Biochemist: The target is a DUF7344 domain-containing protein from Natrinema, possibly one domain of it.
Target: MTDSTAKQRASIPSDSVLSAVASEHRRAVLRSLDRSDENAIAVSALTELVAKALRNGAVPDDERRRIRTALHHIHLPKLEDFGLLSYDIETGQVRAATGGLDADLRALIMPHDIRE
The starting binder is an antibody Fv, its heavy (H:) and light (L:) chains each numbered sequentially.
Start: VH: QVQLKQSDAELVKPGASVKISCKASGYTFTSNKMHWVKQKPEQGLDWIGYINTDTGETKYNEKFKDKVTLTADKSSSTASMHLNSLTSEDSAVYFCKRVDNNIEYWGQGTTLTVSS VL: DILMTQSHKFMSTSVGDRVSITCKASQDVVFQVAWYQQKPGRSPKVLIYSATNRQTGVPDRFTGSGSGTDFTLTISNVQSEDLTDYFCQQRYYFPRTFGVGTKLELK

Structure prediction before any mutation:
Amino acid sequence: MTDSTAKQRASIPSDSVLSAVASEHRRAVLRSLDRSDENAIAVSALTELVAKALRNGAVPDDERRRIRTALHHIHLPKLEDFGLLSYDIETGQVRAATGGLDADLRALIMPHDIRE
Amino acid sequence: QVQLKQSDAELVKPGASVKISCKASGYTFTSNKMHWVKQKPEQGLDWIGYINTDTGETKYNEKFKDKVTLTADKSSSTASMHLNSLTSEDSAVYFCKRVDNNIEYWGQGTTLTVSS
Amino acid sequence: DILMTQSHKFMSTSVGDRVSITCKASQDVVFQVAWYQQKPGRSPKVLIYSATNRQTGVPDRFTGSGSGTDFTLTISNVQSEDLTDYFCQQRYYFPRTFGVGTKLELK
């Protein structure tokens, strides 16, 4: 029996999906994988693409290092836990999960400033 | 060793359909996207699209969306491109390619000639 | 679609010279440009990826430079086997797009 104040919301993504894409870093990672000609991207290349997505123009070296550290310790492991990618720490390769992104998830990761 | 072997040259009449195949060997077929490229004589290269050989997900250049259908058969390690409603503008060499760690492997090309 | 402009369809040079082939993207493609060489009757071959990275087996006389919208392939000490076609490609946006190519010819 649902609560009388329960919200019957159509087509709301699961809490786990919303948590996975709540970060600009994680959205940028998923977009980069989706745009790639390969199934995998090196962490060094991902760091540059994420840095560009977060800033227009040059990215200071200390900010680049901070982004790489956050990807390595926080964002890539979190996306891997949700089954959206695999991260091979020894090779530094990030690989999109088998099955790829569905249309709903792909829509959620789009940058706001390129949507109408 | 990695090899992409494409089907033989085709001579077809306008209005017909054709299937160009690309058989992969020497690697795990489902580990990479398969890309297709068109090259007309005296003209540049056109990227047609790719298929994710594991998931079946496709991405098409809008220019070819209504012309081309990409498929992949895991059991035979073969990617295929179907072209419909052929015209003289479809006469070209068509390549398949895979990209793995920035190394590119290209098929030998398949020449399609559409002649009335 | 991103237009990749190679300003010269033909360039003349001599063996031993240094030549630079340019490519301009209509929008910022960051560093996502590749340079291809293609000999007659053959498949294209990657020389440079990510604007500056030389592909395995490519002689060090081939150098890529640039970022954003302006990219250059430089061939130092041109050899006779280098007298063929060169294309740039952007890999940041879909669809992937190529320059129309530059044919390097003997002067």
């Amino acid at each position: 029996m649902t609560d009388s104040t329960a919200k019957q919301r159509a087509s709301i993504p699961s809490d786990s999906v919303l948590s996975a894409v709540a970060s600009e870093h994680r959205r940028a990672v998923l977009r980069s994988l989706d745009r790639s000609d390969e199934n995998a991207i090196a962490v060094s290349a991902l760091t540059e693409l994420v840095a560009k997505a977060l800033r227009n123009g040059a990215v200071p070296d200390d900010e680049r290092r901070r982004i790489r550290t956050a990807l390595h310790h926080i964002h890539l492991p979190k996306l891997e836990d949700f089954g959206l990618l695999s991260y091979d720490i020894e090779t530094g390769q990030v690989r999109a999960a088998t099955g790829g992104l569905d249309a709903d998830l792909r829509a959620l990761i789009m940058p706001h400033d390129i949507r109408e | 060793q990695v090899q992409l072997k494409q089907s033989d040259a085709e001579l077809v009449k306008p209005g017909a359909s054709v299937k160009i195949s690309c058989k992969a060997s020497g690697y795990t077929f489902t580990s990479n996207k398969m890309h297709w490229v068109k090259q007309k004589p005296e003209q540049g290269l056109d990227w047609i699209g790719y298929i994710n050989t594991d998931t079946g997900e496709t991405k098409y250049n809008e220019k070819f969306k209504d012309k081309v259908t990409l498929t992949a058969d895991k059991s035979s390690s073969t990617a295929s491109m179907h072209l419909n409603s052929l015209t003289s503008e479809d006469s070209a060499v068509y390549f398949c390619k895979r990209v793995d760690n920035n190394i590119e492997y290209w098929g030998q090309g398949t020449t399609l000639t559409v002649s009335s | 679609d991103i237009l990749m402009t190679q300003s010269h369809k033909f360039m003349s040079t001599s063996v031993g010279d240094r030549v630079s082939i340019t490519c301009k993207a209509s929008q910022d493609v960051v560093f996502q440009v590749a340079w291809y060489q293609q000999k007659p009757g053959r498949s294209p071959k990657v020389l440079i990826y990510s604007a500056t990275n030389r592909q395995t087996g490519v002689p060090d006389r081939f150098t890529g430079s640039g970022s954003g919208t302006d990219f250059t392939l430089t061939i130092s000490n041109v050899q006779s086997e280098d007298l063929t076609d060169y294309f740039c490609q952007q890999r940041y946006y879909f669809p992937r797009t190529f320059g129309v190519g530059t044919k390097l010819e003997l002067k």
Structures and outcomes alike are computed, not measured: each effect is inferred by comparing how a structure prediction model rates the interfaces. First, H:E57D. H:E57, in CDR2, forms a salt bridge with target R106 but sits near the like-charged target D34. What binding do you expect relative to the starting design?

Structural biologist: Predicted to be comparable, so the start remains the current lead. D57 loses the salt bridge and only grazes target G99. The shorter acid probably reaches less far, but it also leaves D34's neighbourhood, which may balance the loss.

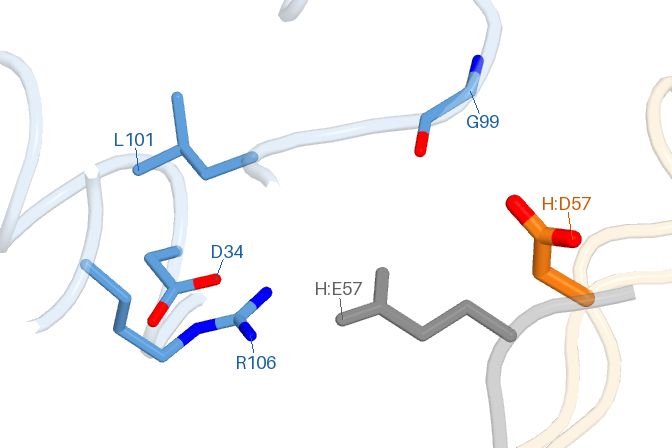
Close-up of H:E57D, with the old side chain gray, the new one orange, and target residues D34, G99, L101 and R106 blue. The close-ups each come from a single predicted structure, whose polar contacts are dashed; a bond that most other predictions lack is treated as absent in the text.

Biochemist: Next, H:H35M + H:N102K + L:V30E. The H:H35 side chain hydrogen-bonds to the backbone of target D37 and rests against that residue. H:N102 bonds to target E38 through its own backbone, and L:V30 lies against target K52. Does this variant strengthen the hold on the target?

Structural biologist: No, binding is predicted to get weaker, and none of the three is kept. M35 still touches D37 but loses the hydrogen bond, as expected of a nonpolar side chain. K102 keeps its backbone bond, while E30 leaves K52 for loose contacts around target R31 and R35. The pose also shifts, so the blame can't be divided.

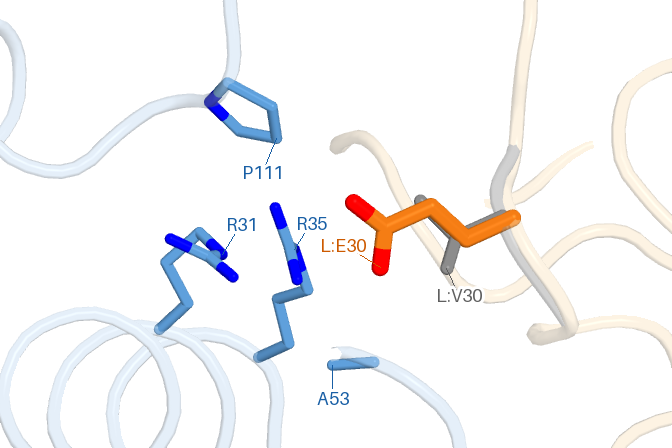
Close-up of L:V30E, the old binder laid onto the new pose, with target residues R31, R35, A53 and P111.

Biochemist: Take L:V30L alone, then. The valine, in light-chain CDR1, rests on target K52. Does the change improve, impair or maintain binding?

Structural biologist: It likely maintains it, and the current lead stands. L30 has no steady target contact in the model. Swapping one greasy side chain for another seems to matter little here.

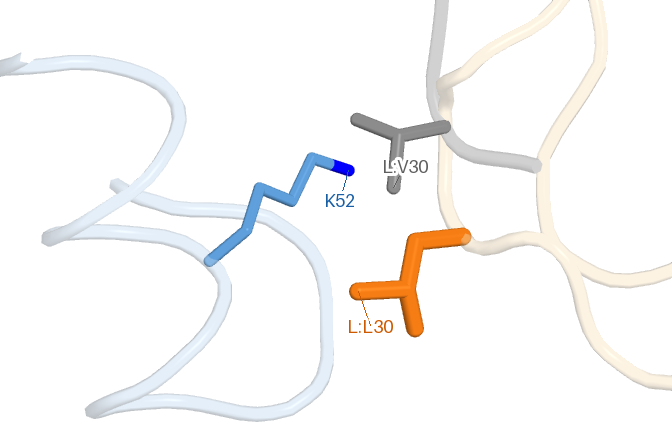
Close-up of L:V30L, with target residue K52.

Biochemist: Now H:E57D + L:V30L + L:R91A, again on the starting design. E57 and V30 have the contacts we described, and L:R91, in CDR3, sits loosely near target D37. Is complex formation favoured or disfavoured?

Structural biologist: Favoured, by prediction, so all three changes carry forward into a new current lead. The D57 side chain now hydrogen-bonds to the backbone of target G99, while L30 and A91 make no steady contact. The pose shifts, and the backbones of H:S31 and H:K33 pair with those of target N39 and D37. H:E57D and L:V30L each looked neutral alone, so the gain may come from L:R91A or from the combination.

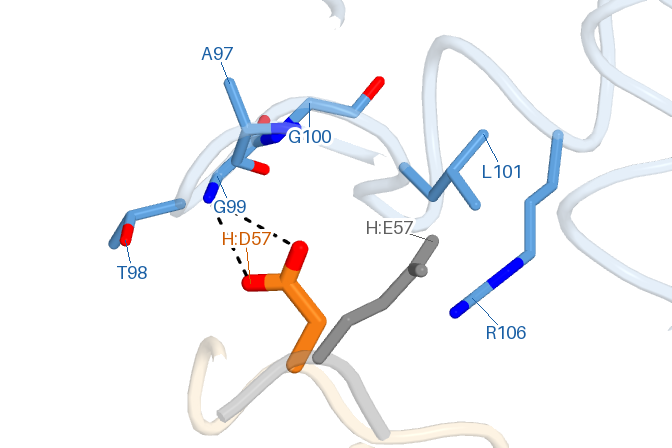
Close-up of H:E57D, the old binder laid onto the new pose, with target residues A97, T98, G99, G100, L101 and R106.

Biochemist: On that lead, H:N102H. In this pose N102, in CDR3, has no steady target contact. Should I prioritize the change?

Structural biologist: No, deprioritize it; predicted binding falls. H102 does bond to target E38 and lie against it, but the backbone pairings of H:S31 with N39 and H:K33 with D37 disappear. The bulkier ring may gain its contact at their expense.

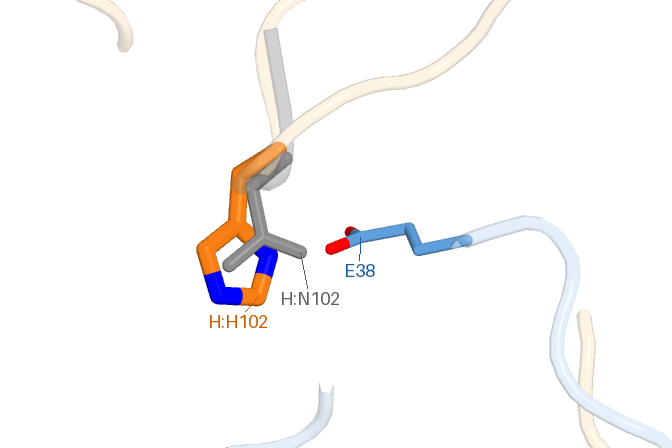
Close-up of H:N102H, the old binder laid onto the new pose, with target residue E38.

Biochemist: H:T55I, in heavy-chain CDR2. T55 rests against target T98. What do you expect relative to the current lead?

Structural biologist: Comparable predicted binding, so T55 stays. I55 has only loose contact with target A96, A97 and T98. The two side chains are similar in size, which may be why little changes.

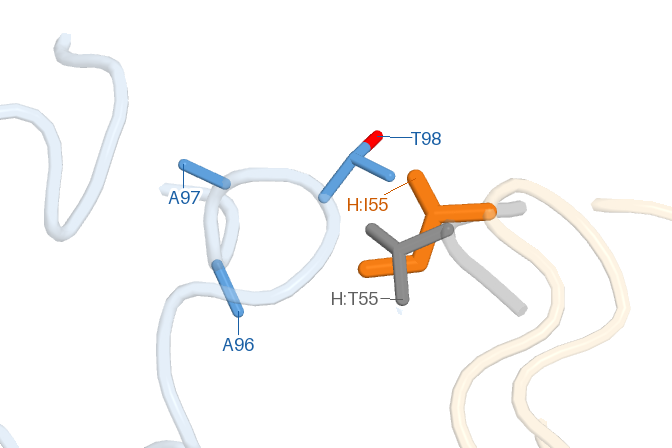
Close-up of H:T55I, with target residues A96, A97 and T98.

Biochemist: Consider H:D54S + H:V99P + L:Y92A. D54 forms a salt bridge with target R95, V99 contacts target D37, and L:Y92 sits loosely by target R35. Does this variant hold the target better?

Structural biologist: No, it is predicted to bind far more weakly, and the lead is unchanged. S54 drifts near N39, P99 still touches D37, and A92 stays loosely by R35. Elsewhere, H:Y50 loses hydrogen bonds to target D34 and R106. Serine can't replace aspartate's charge and alanine lacks tyrosine's ring, but the model doesn't separate the three effects.

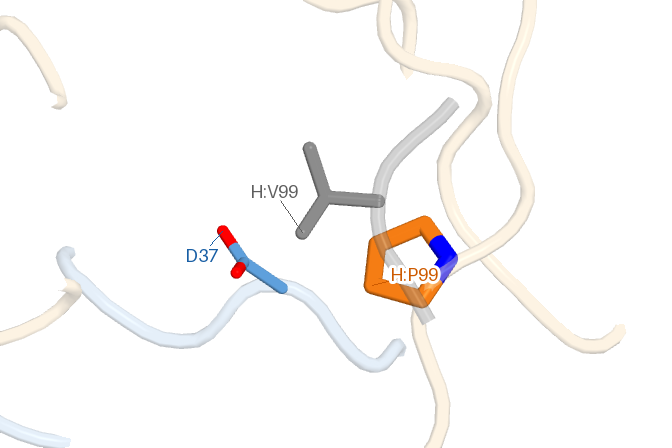
Close-up of H:V99P, with target residue D37.

Biochemist: L:F94K is a single change in light-chain CDR3. F94 lies against target D34 and R35. Would it improve, impair or maintain binding?

Structural biologist: It likely impairs it, and by a large margin, so F94 stays. K94 keeps only a loose contact with D34, and H:Y50 loses its bond to R106. The likely cause is the loss of the broad aromatic surface.

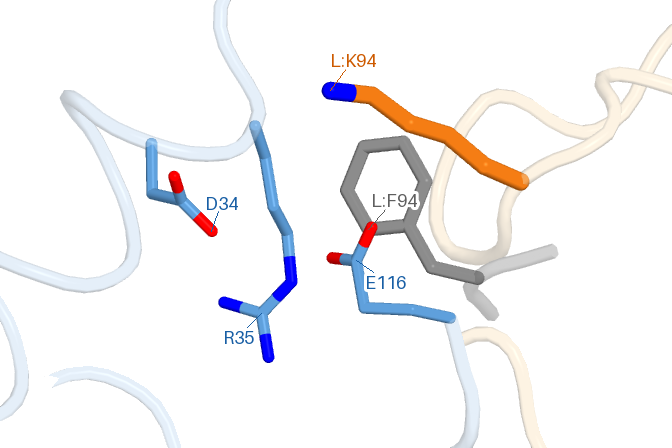
Close-up of L:F94K, with target residues D34, R35 and E116.

Biochemist: L:V33F, in light-chain CDR1. V33 has no steady contact with the target. Is complex formation favoured or disfavoured?

Structural biologist: Favoured, by prediction, and F33 joins the current lead. Yet F33 doesn't steadily touch the target either, and H:K33 even loses a hydrogen bond to the backbone of E38. The contacts don't explain this gain.

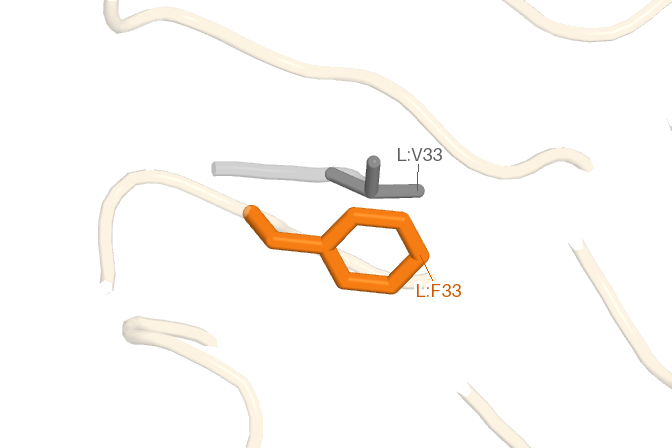
Close-up of L:V33F, with no target residue close enough to be drawn.

Biochemist: H:T53S + H:D100F + L:A91L. T53 hydrogen-bonds to target N39, D100 sits near the like-charged target E38, and A91 is loosely beside target R35. Should I prioritize this one?

Structural biologist: No particular reason to; predicted binding is about unchanged, and the lead stays as it was. F100 now lies against E38, S53 only brushes N39, and L91 remains loosely by R35. Removing the like charge may help, but several hydrogen bonds from H:K33 and H:Y50 are lost.

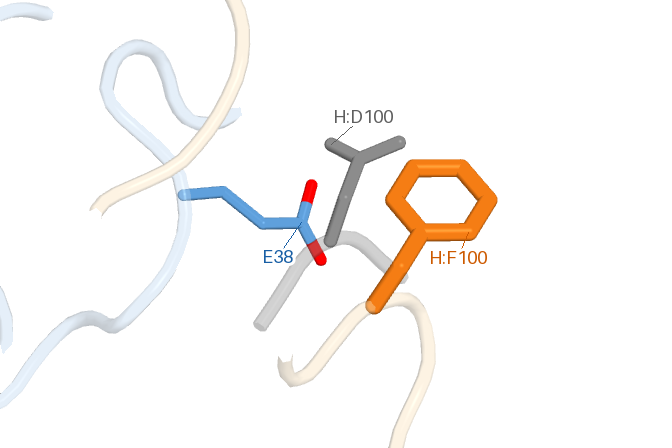
Close-up of H:D100F, with target residue E38.

Biochemist: H:K33S + H:Y50A + L:Y92H. The K33 side chain bonds to the backbones of target L33 and S36, and its own backbone bonds to D37 and N39. Y50 hydrogen-bonds to D34 and R106, and L:Y92 bonds to and lies against R35. What outcome do you expect relative to the lead?

Structural biologist: Strongly impaired, by prediction, so none of these is kept. S33 bonds only to N39, and A50 has no steady contact, though H92 still engages R35. The short side chains at 33 and 50 probably can't span the distance their long, polar predecessors did. The pose shifts too, and the three changes remain unseparated.

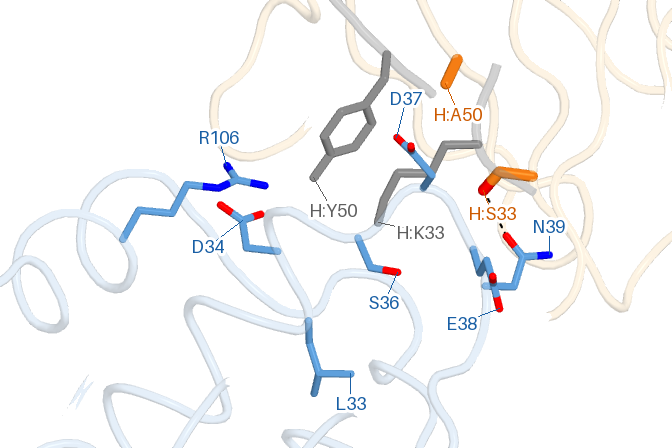
Close-up of H:K33S and H:Y50A, with target residues L33, D34, S36, D37, E38, N39 and R106.

Biochemist: H:T30L + H:S31G + H:K33R, all in heavy-chain CDR1. T30 and S31 both reach target N39 through their backbones, and K33 has the bonds just described. Does this strengthen the hold?

Structural biologist: No, binding is predicted to get weaker, and the lead stands. R33 keeps its side-chain bonds to the backbones of L33 and S36, but its backbone bonds are gone. L30 has no steady contact and G31 only a loose one. Keeping the positive charge at 33 apparently doesn't make up for the lost backbone bonds.

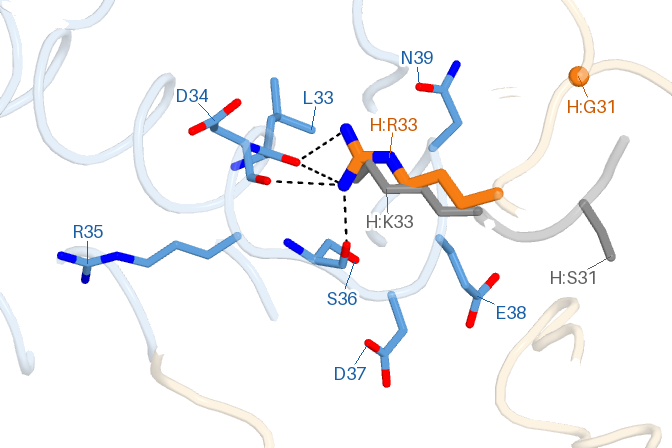
Close-up of H:K33R and H:S31G, with target residues L33, D34, R35, S36, D37, E38 and N39.

Biochemist: H:N101R + H:E104Q, in heavy-chain CDR3. N101 bonds to target E38 through its backbone, while E104 has no steady target contact. Improve, impair or maintain?

Structural biologist: Likely impair, so both original residues stay. R101 sits only loosely by E38, and Q104 touches nothing steadily. Arginine's opposite charge doesn't seem to compensate for the missing backbone bond, though E104Q could also contribute.

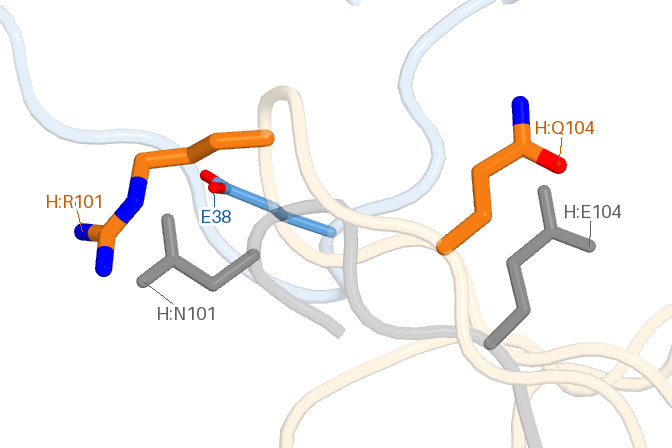
Close-up of H:N101R and H:E104Q, with target residue E38.

Biochemist: H:S31N + H:K33L + H:Y50S. In the lead, S31 pairs with N39 through its backbone, and K33 and Y50 have the hydrogen bonds we covered. Favoured or disfavoured?

Structural biologist: Disfavoured, by prediction, and the lead is unchanged. N31 and L33 lie against target E38 and N39, but S50 has no steady contact. The pose shifts, and H:N52 and H:T53 lose their bonds to N39. Leucine probably can't replace lysine's polar contacts, though the model doesn't isolate that effect.

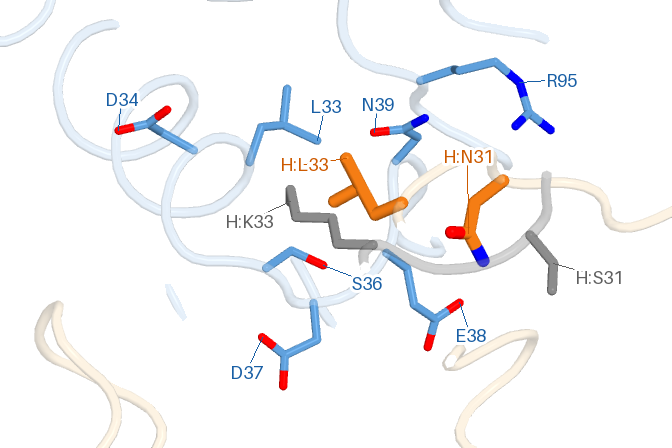
Close-up of H:K33L and H:S31N, with target residues L33, D34, S36, D37, E38, N39 and R95.

Biochemist: H:T55N, where the threonine rests against target T98. Is it one to prioritize?

Structural biologist: No particular reason; predicted binding is unchanged, so T55 stays. N55 hovers near A96 and T98. H:Y50 loses its bonds to D34, while H:N52 and H:D54 gain contact with N39, perhaps an even trade.

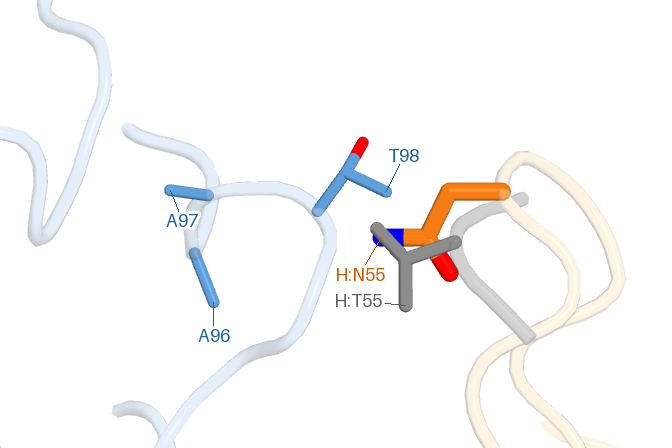
Close-up of H:T55N, with target residues A96, A97 and T98.

Biochemist: H:D54S + L:Q32L. D54 forms a salt bridge with target R95, and Q32, in light-chain CDR1, has no steady contact. What do you expect relative to the lead?

Structural biologist: Improved predicted binding, so both changes join the current lead. The S54 side chain bonds to the backbone of target T98, and L32 sits loosely by target L49. The pose shifts, bringing H:S31's backbone to N39 and R95 and H:N32 against E38. Leucine may suit its greasy neighbour, but the gain can't be assigned to either change.

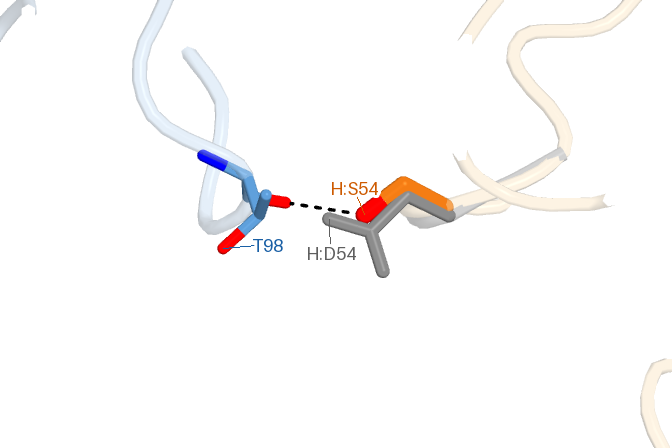
Close-up of H:D54S, the old binder laid onto the new pose, with target residue T98.

Biochemist: H:N32T + H:S54N + L:F94E. The N32 side chain bonds to the backbone of N39 and lies against E38, S54 bonds to the backbone of T98, and L:F94 rests on R35. Does this strengthen binding?

Structural biologist: No, it is predicted to be far weaker, and none of it is kept. T32 still contacts E38 and N39, but N54 is only near N39 and E94 only loosely by R35. H:S31 also loses its bonds to N39 and R95. As with lysine at L:94, the missing aromatic surface is a likely contributor, even with a charge opposite to R35's.

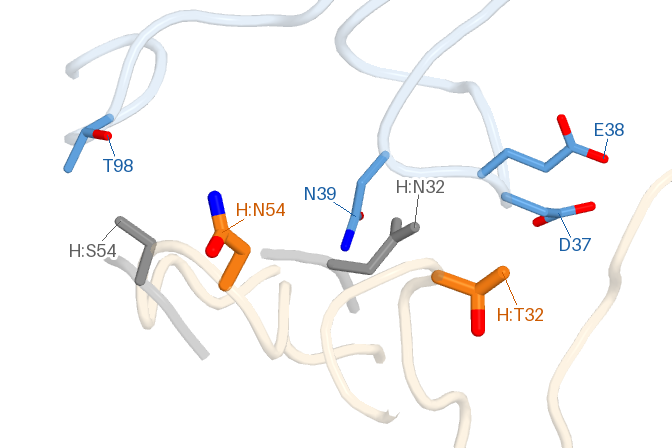
Close-up of H:N32T and H:S54N, with target residues D37, E38, N39 and T98.

Biochemist: Which design is the overall best, and what does it carry?

Structural biologist: The current lead, with H:D54S + H:E57D + L:V30L + L:Q32L + L:V33F + L:R91A. It is predicted to bind far better than the start.
Final design: VH: QVQLKQSDAELVKPGASVKISCKASGYTFTSNKMHWVKQKPEQGLDWIGYINTSTGDTKYNEKFKDKVTLTADKSSSTASMHLNSLTSEDSAVYFCKRVDNNIEYWGQGTTLTVSS VL: DILMTQSHKFMSTSVGDRVSITCKASQDVLFLFAWYQQKPGRSPKVLIYSATNRQTGVPDRFTGSGSGTDFTLTISNVQSEDLTDYFCQQAYYFPRTFGVGTKLELK

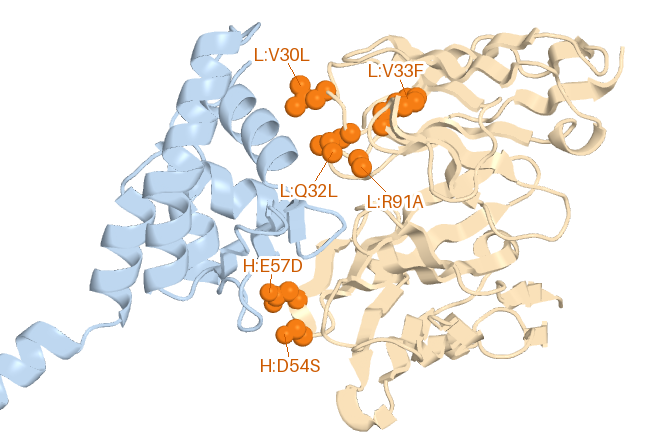
The whole final complex, with the target pale blue, the binder pale orange, and the side chains that differ from the start shown as orange spheres.

Biochemist: So what does this target want from a binder?

Structural biologist: The predictions favor a heavy chain that lines the target's loop from S36 to N39 with polar contacts. At H:31 to H:33, that means backbone bonds to the loop plus a long, polar lysine at 33; serine, arginine and leucine there all came in weaker variants, though never alone. At H:50, tyrosine is favored over alanine or serine, with the same doubt. H:H35 offers a polar side chain to D37, and H:N101 a backbone bond to E38.

On the light chain, an aromatic at L:94 is the clearest need: lysine alone was predicted to be much worse, and glutamate came in a similarly poor combination. In the final model, L:R96 also forms a salt bridge with D37, L:D28 another with K52, and L:F31 rests on A45, E48 and L49.

H:55 looks tolerant, as does L:30 toward leucine. The predictions advise against charge at L:94, histidine at H:102, and trading H:K33 or H:Y50 for short side chains. They also warn that a new contact isn't automatically a gain, and L:V33F shows that a predicted gain can come without one.